Researcher: This site poses a mixed problem. An exposed strand edge offers backbone groups that want hydrogen-bond partners, while a neighbouring helix offers greasy side chains interspersed with lysines. A binder has to satisfy both at once. The target is the single-stranded-DNA-specific exonuclease C-terminal domain-containing protein from Staphylococcus, possibly one domain of it.

Target sequence: DIDYGDTIDQSYDKYVFRDLPPSIQAIKTTLKTVDVSQIYLVLNHERSIYFEGMPKMETFKKCFKALATKKETDLAKEGMQLCQFLNIQPSMLKFILKVFLDLEFIKDENGIIKMNSVSTKREIESSKYYQGRLDRIEVEKVLLYDDFANLKKWIKTELVDK

The binder is a 92-residue minibinder.

Starting design: MKRDFIVIRNTGRKVTSPNGKTYPVFEFLFINDPKGSHSSYRYVDLDGDGKVDIDDLVEVLLELSGITDEEEKEEFKRVQKEVLEEVFAEQQ

Modeller: Every structure and every binding effect we discuss is computed; none of it is a laboratory measurement. In the starting model, binder strand 1 (R3 to N10) pairs with the target strand around I39, L41 and L43. Binder strand 3 brings L29 and I31 to the target helix carrying F148, K152 and I155. That design is the first baseline.

Researcher: Start at the end of strand 1, where N10 pairs with target L43 through its backbone and sits against target N44. Is predicted binding gained or reduced with N10Q?

Modeller: Neither; it's predicted to be unchanged, so the baseline stays. Q10 keeps the backbone pairing with target L43, the contact with N44 and the backbone hydrogen bond to H45. Glutamine carries the same amide on a slightly longer chain, which probably explains the small effect.

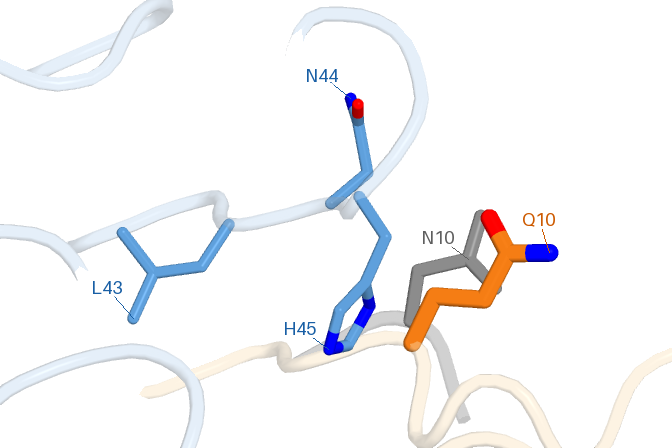
N10Q beside target L43, N44 and H45, with the old side chain gray, the new one orange and the target's residues blue. These views use one predicted model apiece and draw its polar contacts as dashes; the text follows the consensus of the predictions, so the two can differ.

Researcher: Now helix 1, where E63 has no steady contact with the target. Is E63L a predicted upgrade?

Modeller: No, more of a sidegrade by prediction, and it isn't carried forward. L63 doesn't touch the target either. Trading a charge for a greasy side chain changes the binder's surface, but apparently not the interface.

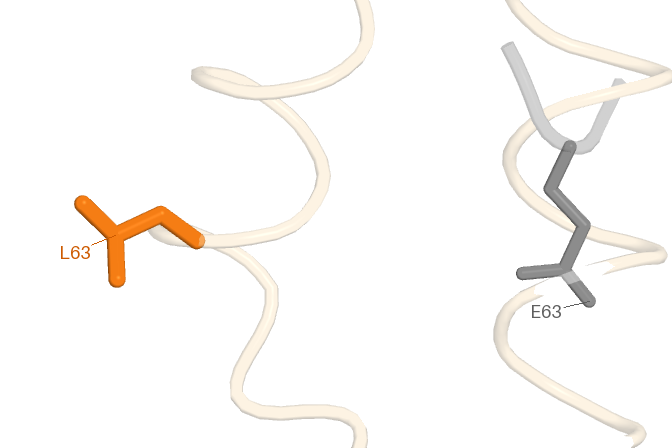
E63L, with the old binder laid onto the new pose and no target residue close enough to be drawn.

Researcher: Take two swaps together, D4S+F26N. D4 is in strand 1, pairing through its backbone with target S37 and I39; F26 is in strand 3, without a steady target contact. Can the pair be regarded as beneficial for engagement of the target?

Modeller: No, the predictions call it inconsequential, and the baseline stands. S4 keeps both backbone pairings, N26 still has no steady contact, and binder R3 picks up a contact with target S37. Backbone pairing doesn't rely on the side chain at position 4, which likely helps the strand tolerate serine.

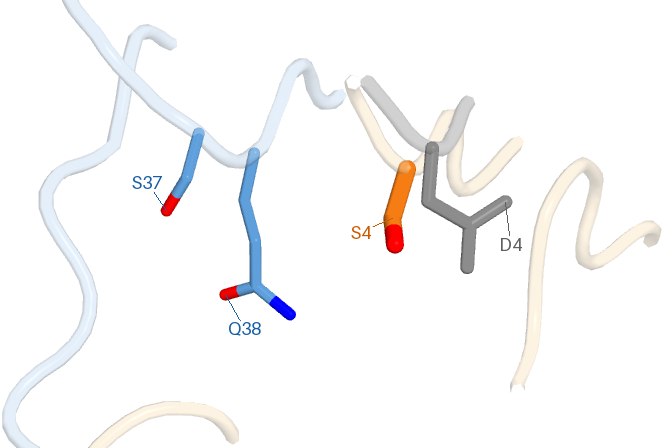
D4S beside target S37 and Q38.

Researcher: Back to E63, this time keeping the charge. Is the E63D variant a stronger predicted binder than the baseline?

Modeller: No, equivalent as modelled, so E63 stays. Aspartate is just a shorter acid, and it makes no steady target contact. With leucine giving the same result, this position seems to lie outside the interface's concerns.

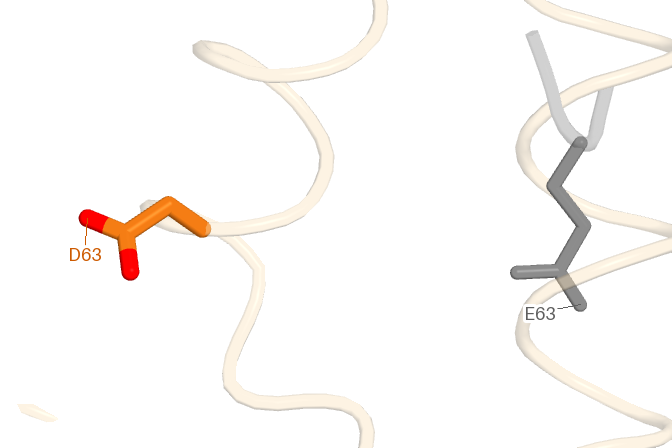
E63D, with the old binder laid onto the new pose and no target residue close enough to be drawn.

Researcher: F5 in strand 1 lies in a greasy pocket formed by target L31, I39, I155, L159 and V160. Rate F5Y as positive, negative or null for predicted affinity.

Modeller: Positive, most likely, and Y5 joins the baseline. The new ring stays against target I39, I155, L159 and V160 but gives up L31. Elsewhere R3 gains S37, while V7 loses L43 and I31 loses K152. That tally doesn't account for the gain. Tyrosine does keep the aromatic ring while adding a polar hydroxyl, which may suit a pocket at the edge of the interface.

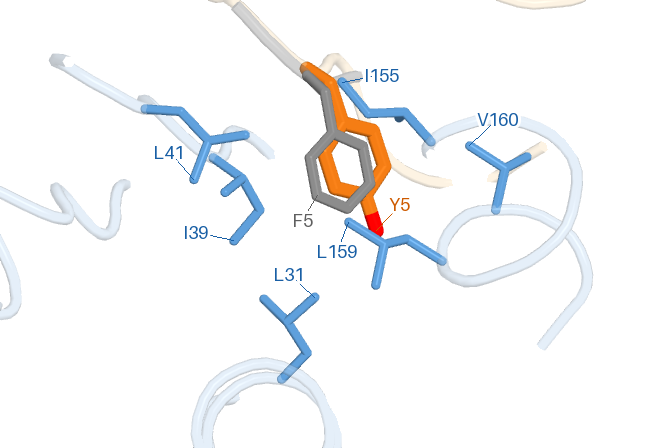
F5Y beside target L31, I39, L41, I155, L159 and V160.

Researcher: Next, D4E+V87A. D4 is the strand 1 residue again; V87, in helix 2, rests against target V42. Is predicted binding gained or reduced with the pair?

Modeller: Gained, according to the model, so E4 and A87 both enter the baseline. E4 retains the backbone pairing with target S37 and I39. A87 still reaches V42 and now touches R18 too. Around them, Y5 regains L31, V7 meets F148 and F88 meets V42. The smaller alanine may let helix 2 settle closer, but the swaps arrive together, so neither earns the credit alone.

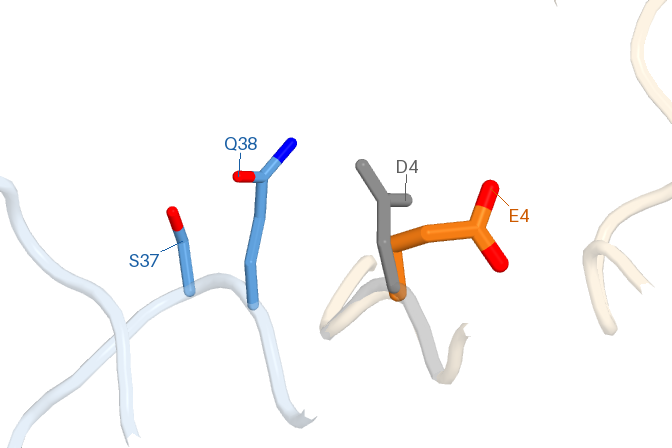
D4E beside target S37 and Q38.

Researcher: Also in helix 2, Q80 hydrogen-bonds to target Y40 and lies against it. Is Q80H a predicted upgrade?

Modeller: No, a predicted downgrade, and Q80 is kept. The contacts don't say why: H80 preserves both interactions with Y40, and binder R78 and V79 even gain contacts with target Y12. A histidine ring is a different shape from a flexible amide chain, but the model shows no specific cost.

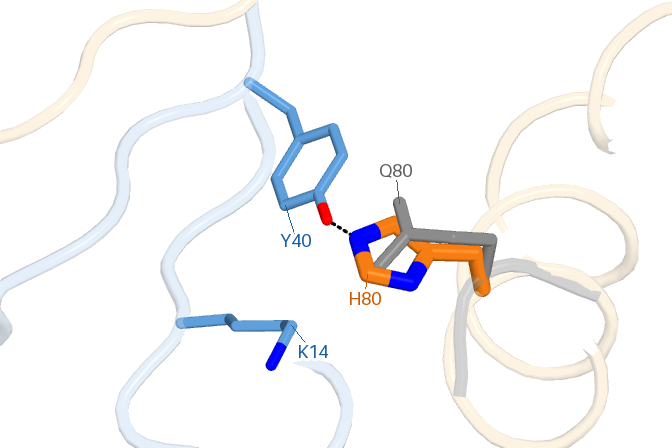
Q80H beside target K14 and Y40.

Researcher: F88, near the end of helix 2, sits against target V42. Can F88Y be regarded as beneficial for engagement of the target?

Modeller: No, it is predicted to be strongly detrimental, so F88 remains. Y88 loses its steady contact with V42. Binder N10 also loses its hydrogen bond to target N44, S39 its contact with F148, and V79 its contact with K14. The likely reason is polarity: the added hydroxyl is a poor match for a greasy valine.

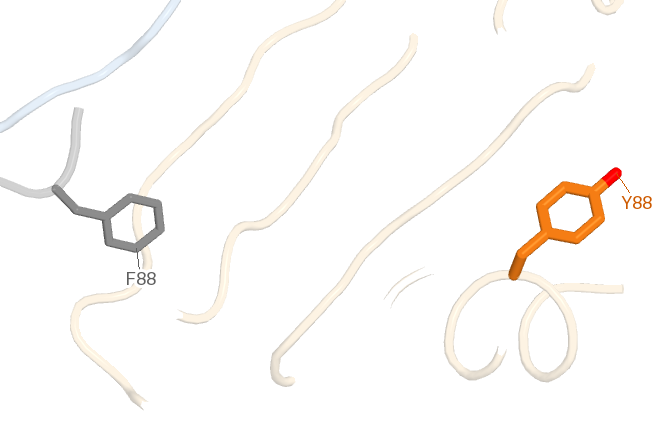
F88Y, with the old binder laid onto the new pose and no target residue close enough to be drawn.

Researcher: Try R9M+A87S. In strand 1, the R9 side chain hydrogen-bonds to the target backbone at L143 and D146 and lies along L43, L144, F148 and L151. In helix 2, A87 touches R18 and V42. Is this variant a stronger predicted binder than the baseline?

Modeller: No, weaker by prediction, and neither swap is kept. M9 holds on to L43 and F148 and adds H45, but the backbone hydrogen bonds vanish; methionine's side chain lacks arginine's hydrogen-bonding groups, a plausible part of the loss. S87 makes only marginal contact with R18 and V42. The whole pose also shifts, so the damage can't be divided between the two.

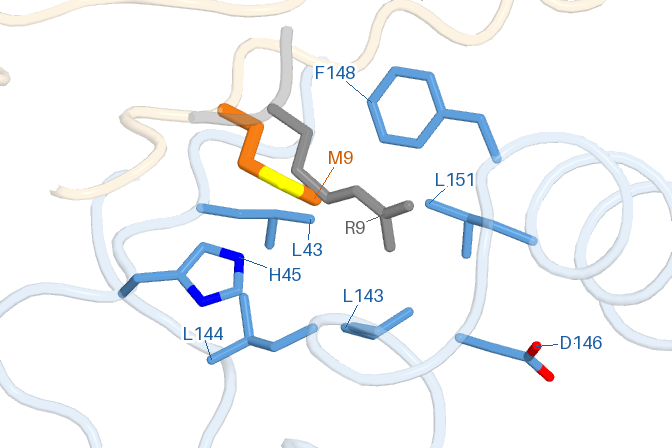
R9M beside target L43, H45, L143, L144, D146, F148 and L151.

Researcher: In strand 3, L29 touches target F148 and K152. Rate L29I as positive, negative or null for predicted affinity.

Modeller: Positive, most likely, and by a large margin; I29 joins the baseline. It keeps F148 and exchanges K152 for the greasy L151. E4 now hydrogen-bonds to target Q38, and V7 reaches L151, although V7, R9 and E27 all let go of F148. Isoleucine is as large and as greasy as leucine but branched differently, so shape is the probable factor.

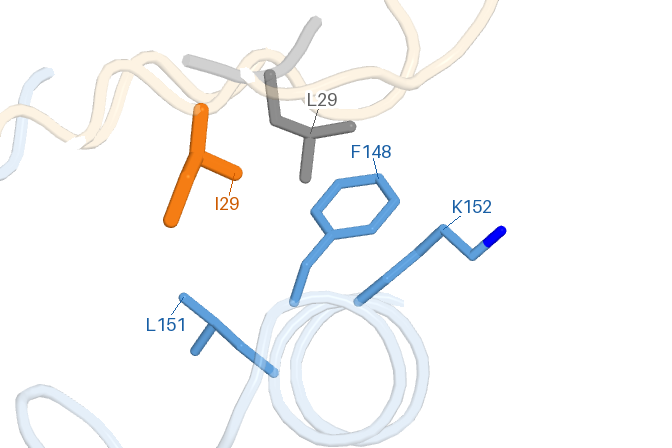
L29I beside target F148, L151 and K152.

Researcher: Its strand 3 neighbour I31 touches target F148, K152, I155 and K156. Is predicted binding gained or reduced with I31F?

Modeller: Reduced, and severely, in the predictions, so I31 stays. F31 keeps I155 and K156 and gains V160, but drops F148 and K152. Nearby, Y5 loses I155 and V7 loses L151, despite new side-chain hydrogen bonds from Y5 and R9 to the target backbone. The larger ring probably crowds a space that fits isoleucine.

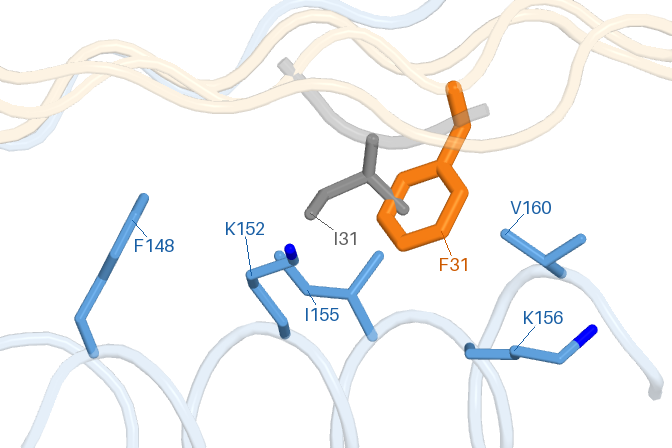
I31F beside target F148, K152, I155, K156 and V160.

Researcher: What about a ring at position 29, combined with the helix 2 change: I29F+Q80H? I29 meets target F148 and L151; Q80 meets Y40. Is the pair a predicted upgrade?

Modeller: No, a steep downgrade as modelled, and the baseline is untouched. F29 keeps F148 but swaps L151 for K152 and I155, while H80 holds its interactions with Y40. R3 loses target L31, and E4 loses Q38 entirely. The bulkier ring may disturb the neighbouring strand, but this pair alone can't separate the two effects.

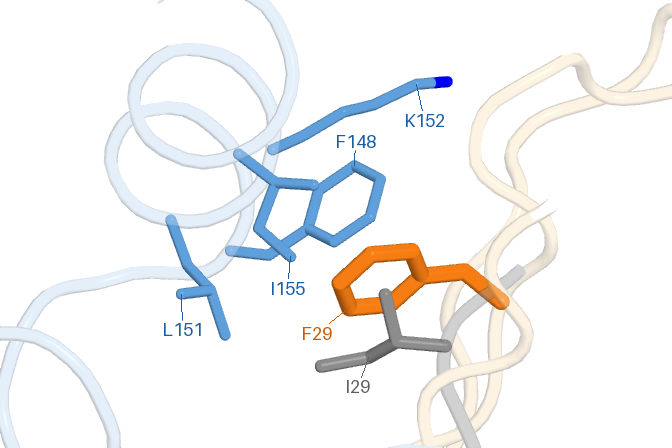
I29F, from the variant that also carries Q80H, beside target F148, L151, K152 and I155.

Researcher: Then isolate it. Can I29F alone be regarded as beneficial for engagement of the target?

Modeller: No, it is predicted to be highly detrimental by itself, so I29 stays. F29 touches more of the target than I29 does: F148, L151, K152 and I155. Yet R3 loses L31, E4 loses its contact with Q38 and V7 loses L151. Excess size is again the likely problem, and this swap is enough to cause a large predicted loss without Q80H.

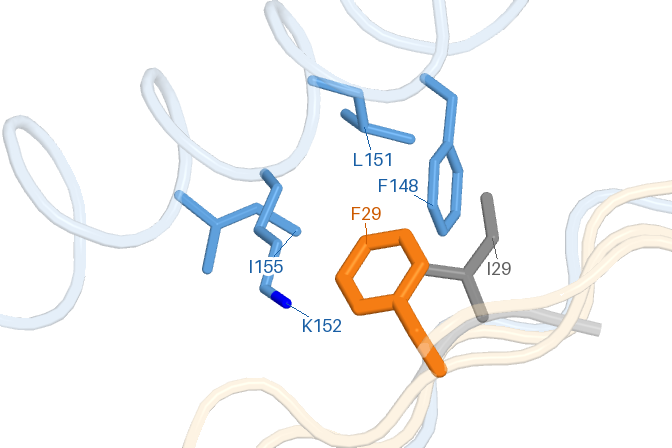
I29F on its own beside target F148, L151, K152 and I155.

Researcher: D49 lies in a binder loop with no steady target contact. Is the D49N variant a stronger predicted binder than the baseline?

Modeller: No, weaker in the model, so D49 is retained. N49 doesn't touch the target either. Y5 loses L31, and I31 loses F148 and K156, all at a distance from the swap. Asparagine removes a negative charge, but the contacts don't show how that would reach the interface.

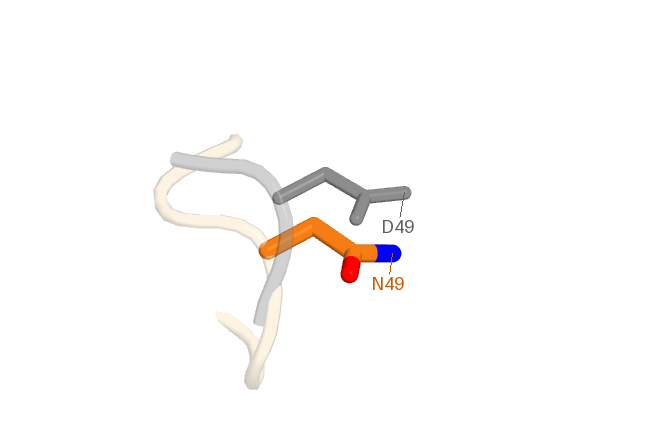
D49N, with no target residue close enough to be drawn.

Researcher: Near the C-terminus, E90 is in a loop without a steady target contact. Rate E90K as positive, negative or null for predicted affinity.

Modeller: Negative, most likely, and strongly so; E90 stays. K90 comes up against target R18, placing two positive charges close together. Their repulsion is a reasonable explanation. V7 also loses L151, I31 loses F148 and N32 loses its hydrogen bond to K156, outweighing new contacts from M1, Y5 and R9.

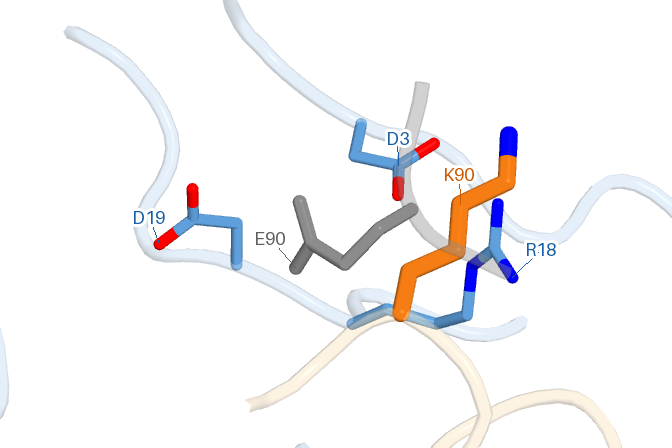
E90K beside target D3, R18 and D19.

Researcher: F88Y deserves a retest now that I29 is in the baseline, where F88 touches both V42 and N44 of the target. Is predicted binding gained or reduced?

Modeller: Reduced, again by a large predicted margin, and F88 is kept. Y88 has no steady target contact, and the pose shifts. R9 loses L144 and its hydrogen bond to the D146 backbone, while E4 loses its contact with Q38. New contacts from V7, I8 and V60 don't compensate. As before, the extra hydroxyl probably suits this spot poorly.

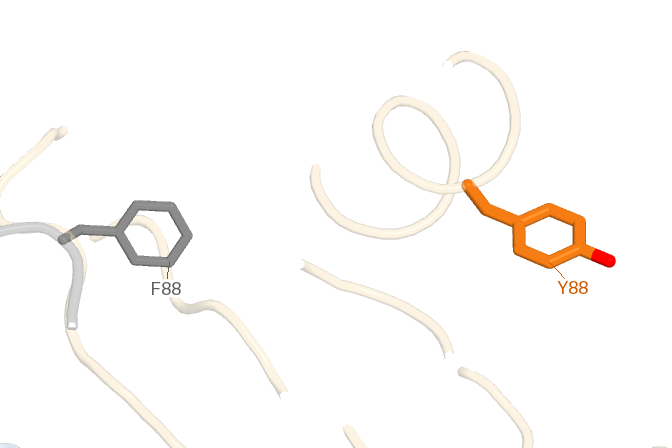
F88Y in the I29 background, with the old binder laid onto the new pose and no target residue close enough to be drawn.

Researcher: Consider two loop positions at once, K2S+E90S, neither with a steady target contact in the baseline. Is this a predicted upgrade?

Modeller: No, a downgrade in the predictions, so K2 and E90 stay. S2 remains clear of the target, while S90 touches R18. R3 loses L31 and V83 loses I8. Losing the acid near target R18 could contribute, but K2S changes charge as well, and the pair leaves the blame unassigned.

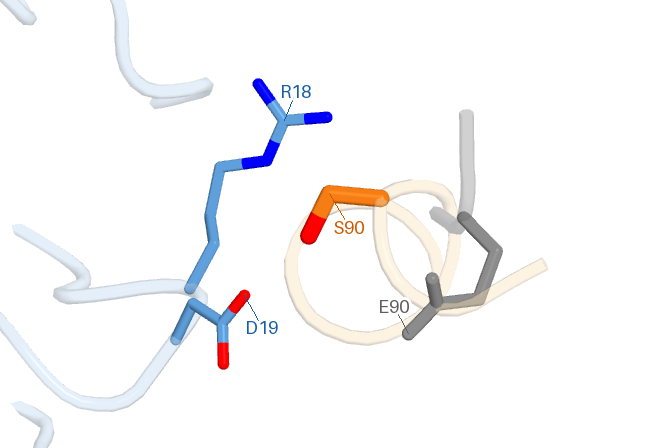
E90S beside target R18 and D19.

Researcher: At the N-terminus, M1 has no steady target contact. Can M1N be regarded as beneficial for engagement of the target?

Modeller: No, it is predicted to be strongly detrimental, and M1 stays. N1 makes no steady contact either, yet the pose shifts: R3 loses L31, Y5 loses I155 and V7 trades L151 for L43 and I155. Asparagine is more polar than methionine, but the contacts don't explain so large an effect.

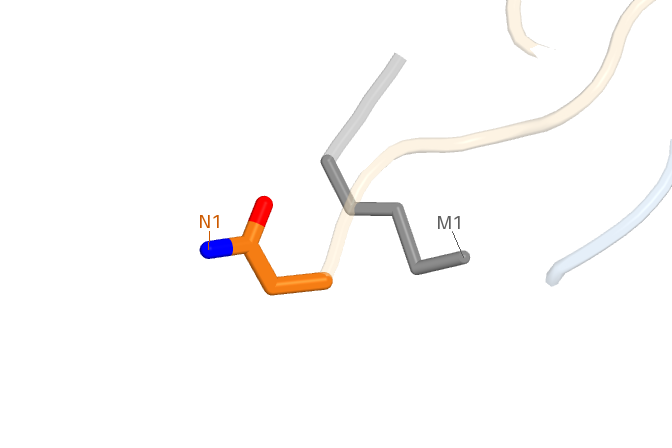
M1N, with no target residue close enough to be drawn.

Researcher: So which design stands as the overall best?

Modeller: The baseline carrying D4E, F5Y, L29I and V87A, predicted to be far better than the starting design.

Final design: MKREYIVIRNTGRKVTSPNGKTYPVFEFIFINDPKGSHSSYRYVDLDGDGKVDIDDLVEVLLELSGITDEEEKEEFKRVQKEVLEEAFAEQQ

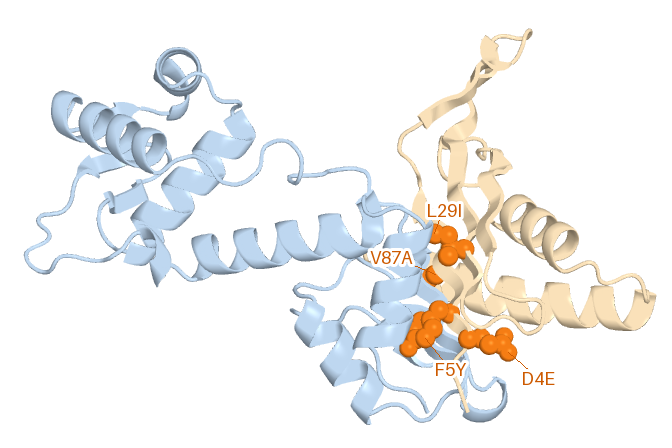
The whole final complex, target pale blue and binder pale orange, with the side chains that differ from the start as orange spheres.

Researcher: What does this target want from a binder?

Modeller: The predictions favor a strand that pairs with the target's edge from S37 to L43, with side chains chosen to hold it there. Position 5 favors an aromatic residue, tyrosine over phenylalanine. R3 and R9 reach the target backbone with their side chains; keeping arginine at 9 looks prudent, though its replacement is only tested alongside A87S. At position 4, glutamate can reach Q38, but its benefit is never separated from that of V87A.

Against the helix, positions 29 and 31 favor isoleucine. Phenylalanine is costly at both, even where it touches more residues, so a longer contact list isn't a safe guide.

On helix 2, position 88 favors phenylalanine without the hydroxyl, beside V42. Q80 is preferred over histidine for reasons the contacts leave open, and small alanine at 87 is promising but unproven alone. Near R18, avoid adding positive charge at position 90; keeping the acid is the cautious choice.

Finally, distance from the target doesn't guarantee freedom. Position 63 tolerates both swaps, but D49N and M1N are predicted to hurt without touching the target. Whether the final design truly binds remains unknown.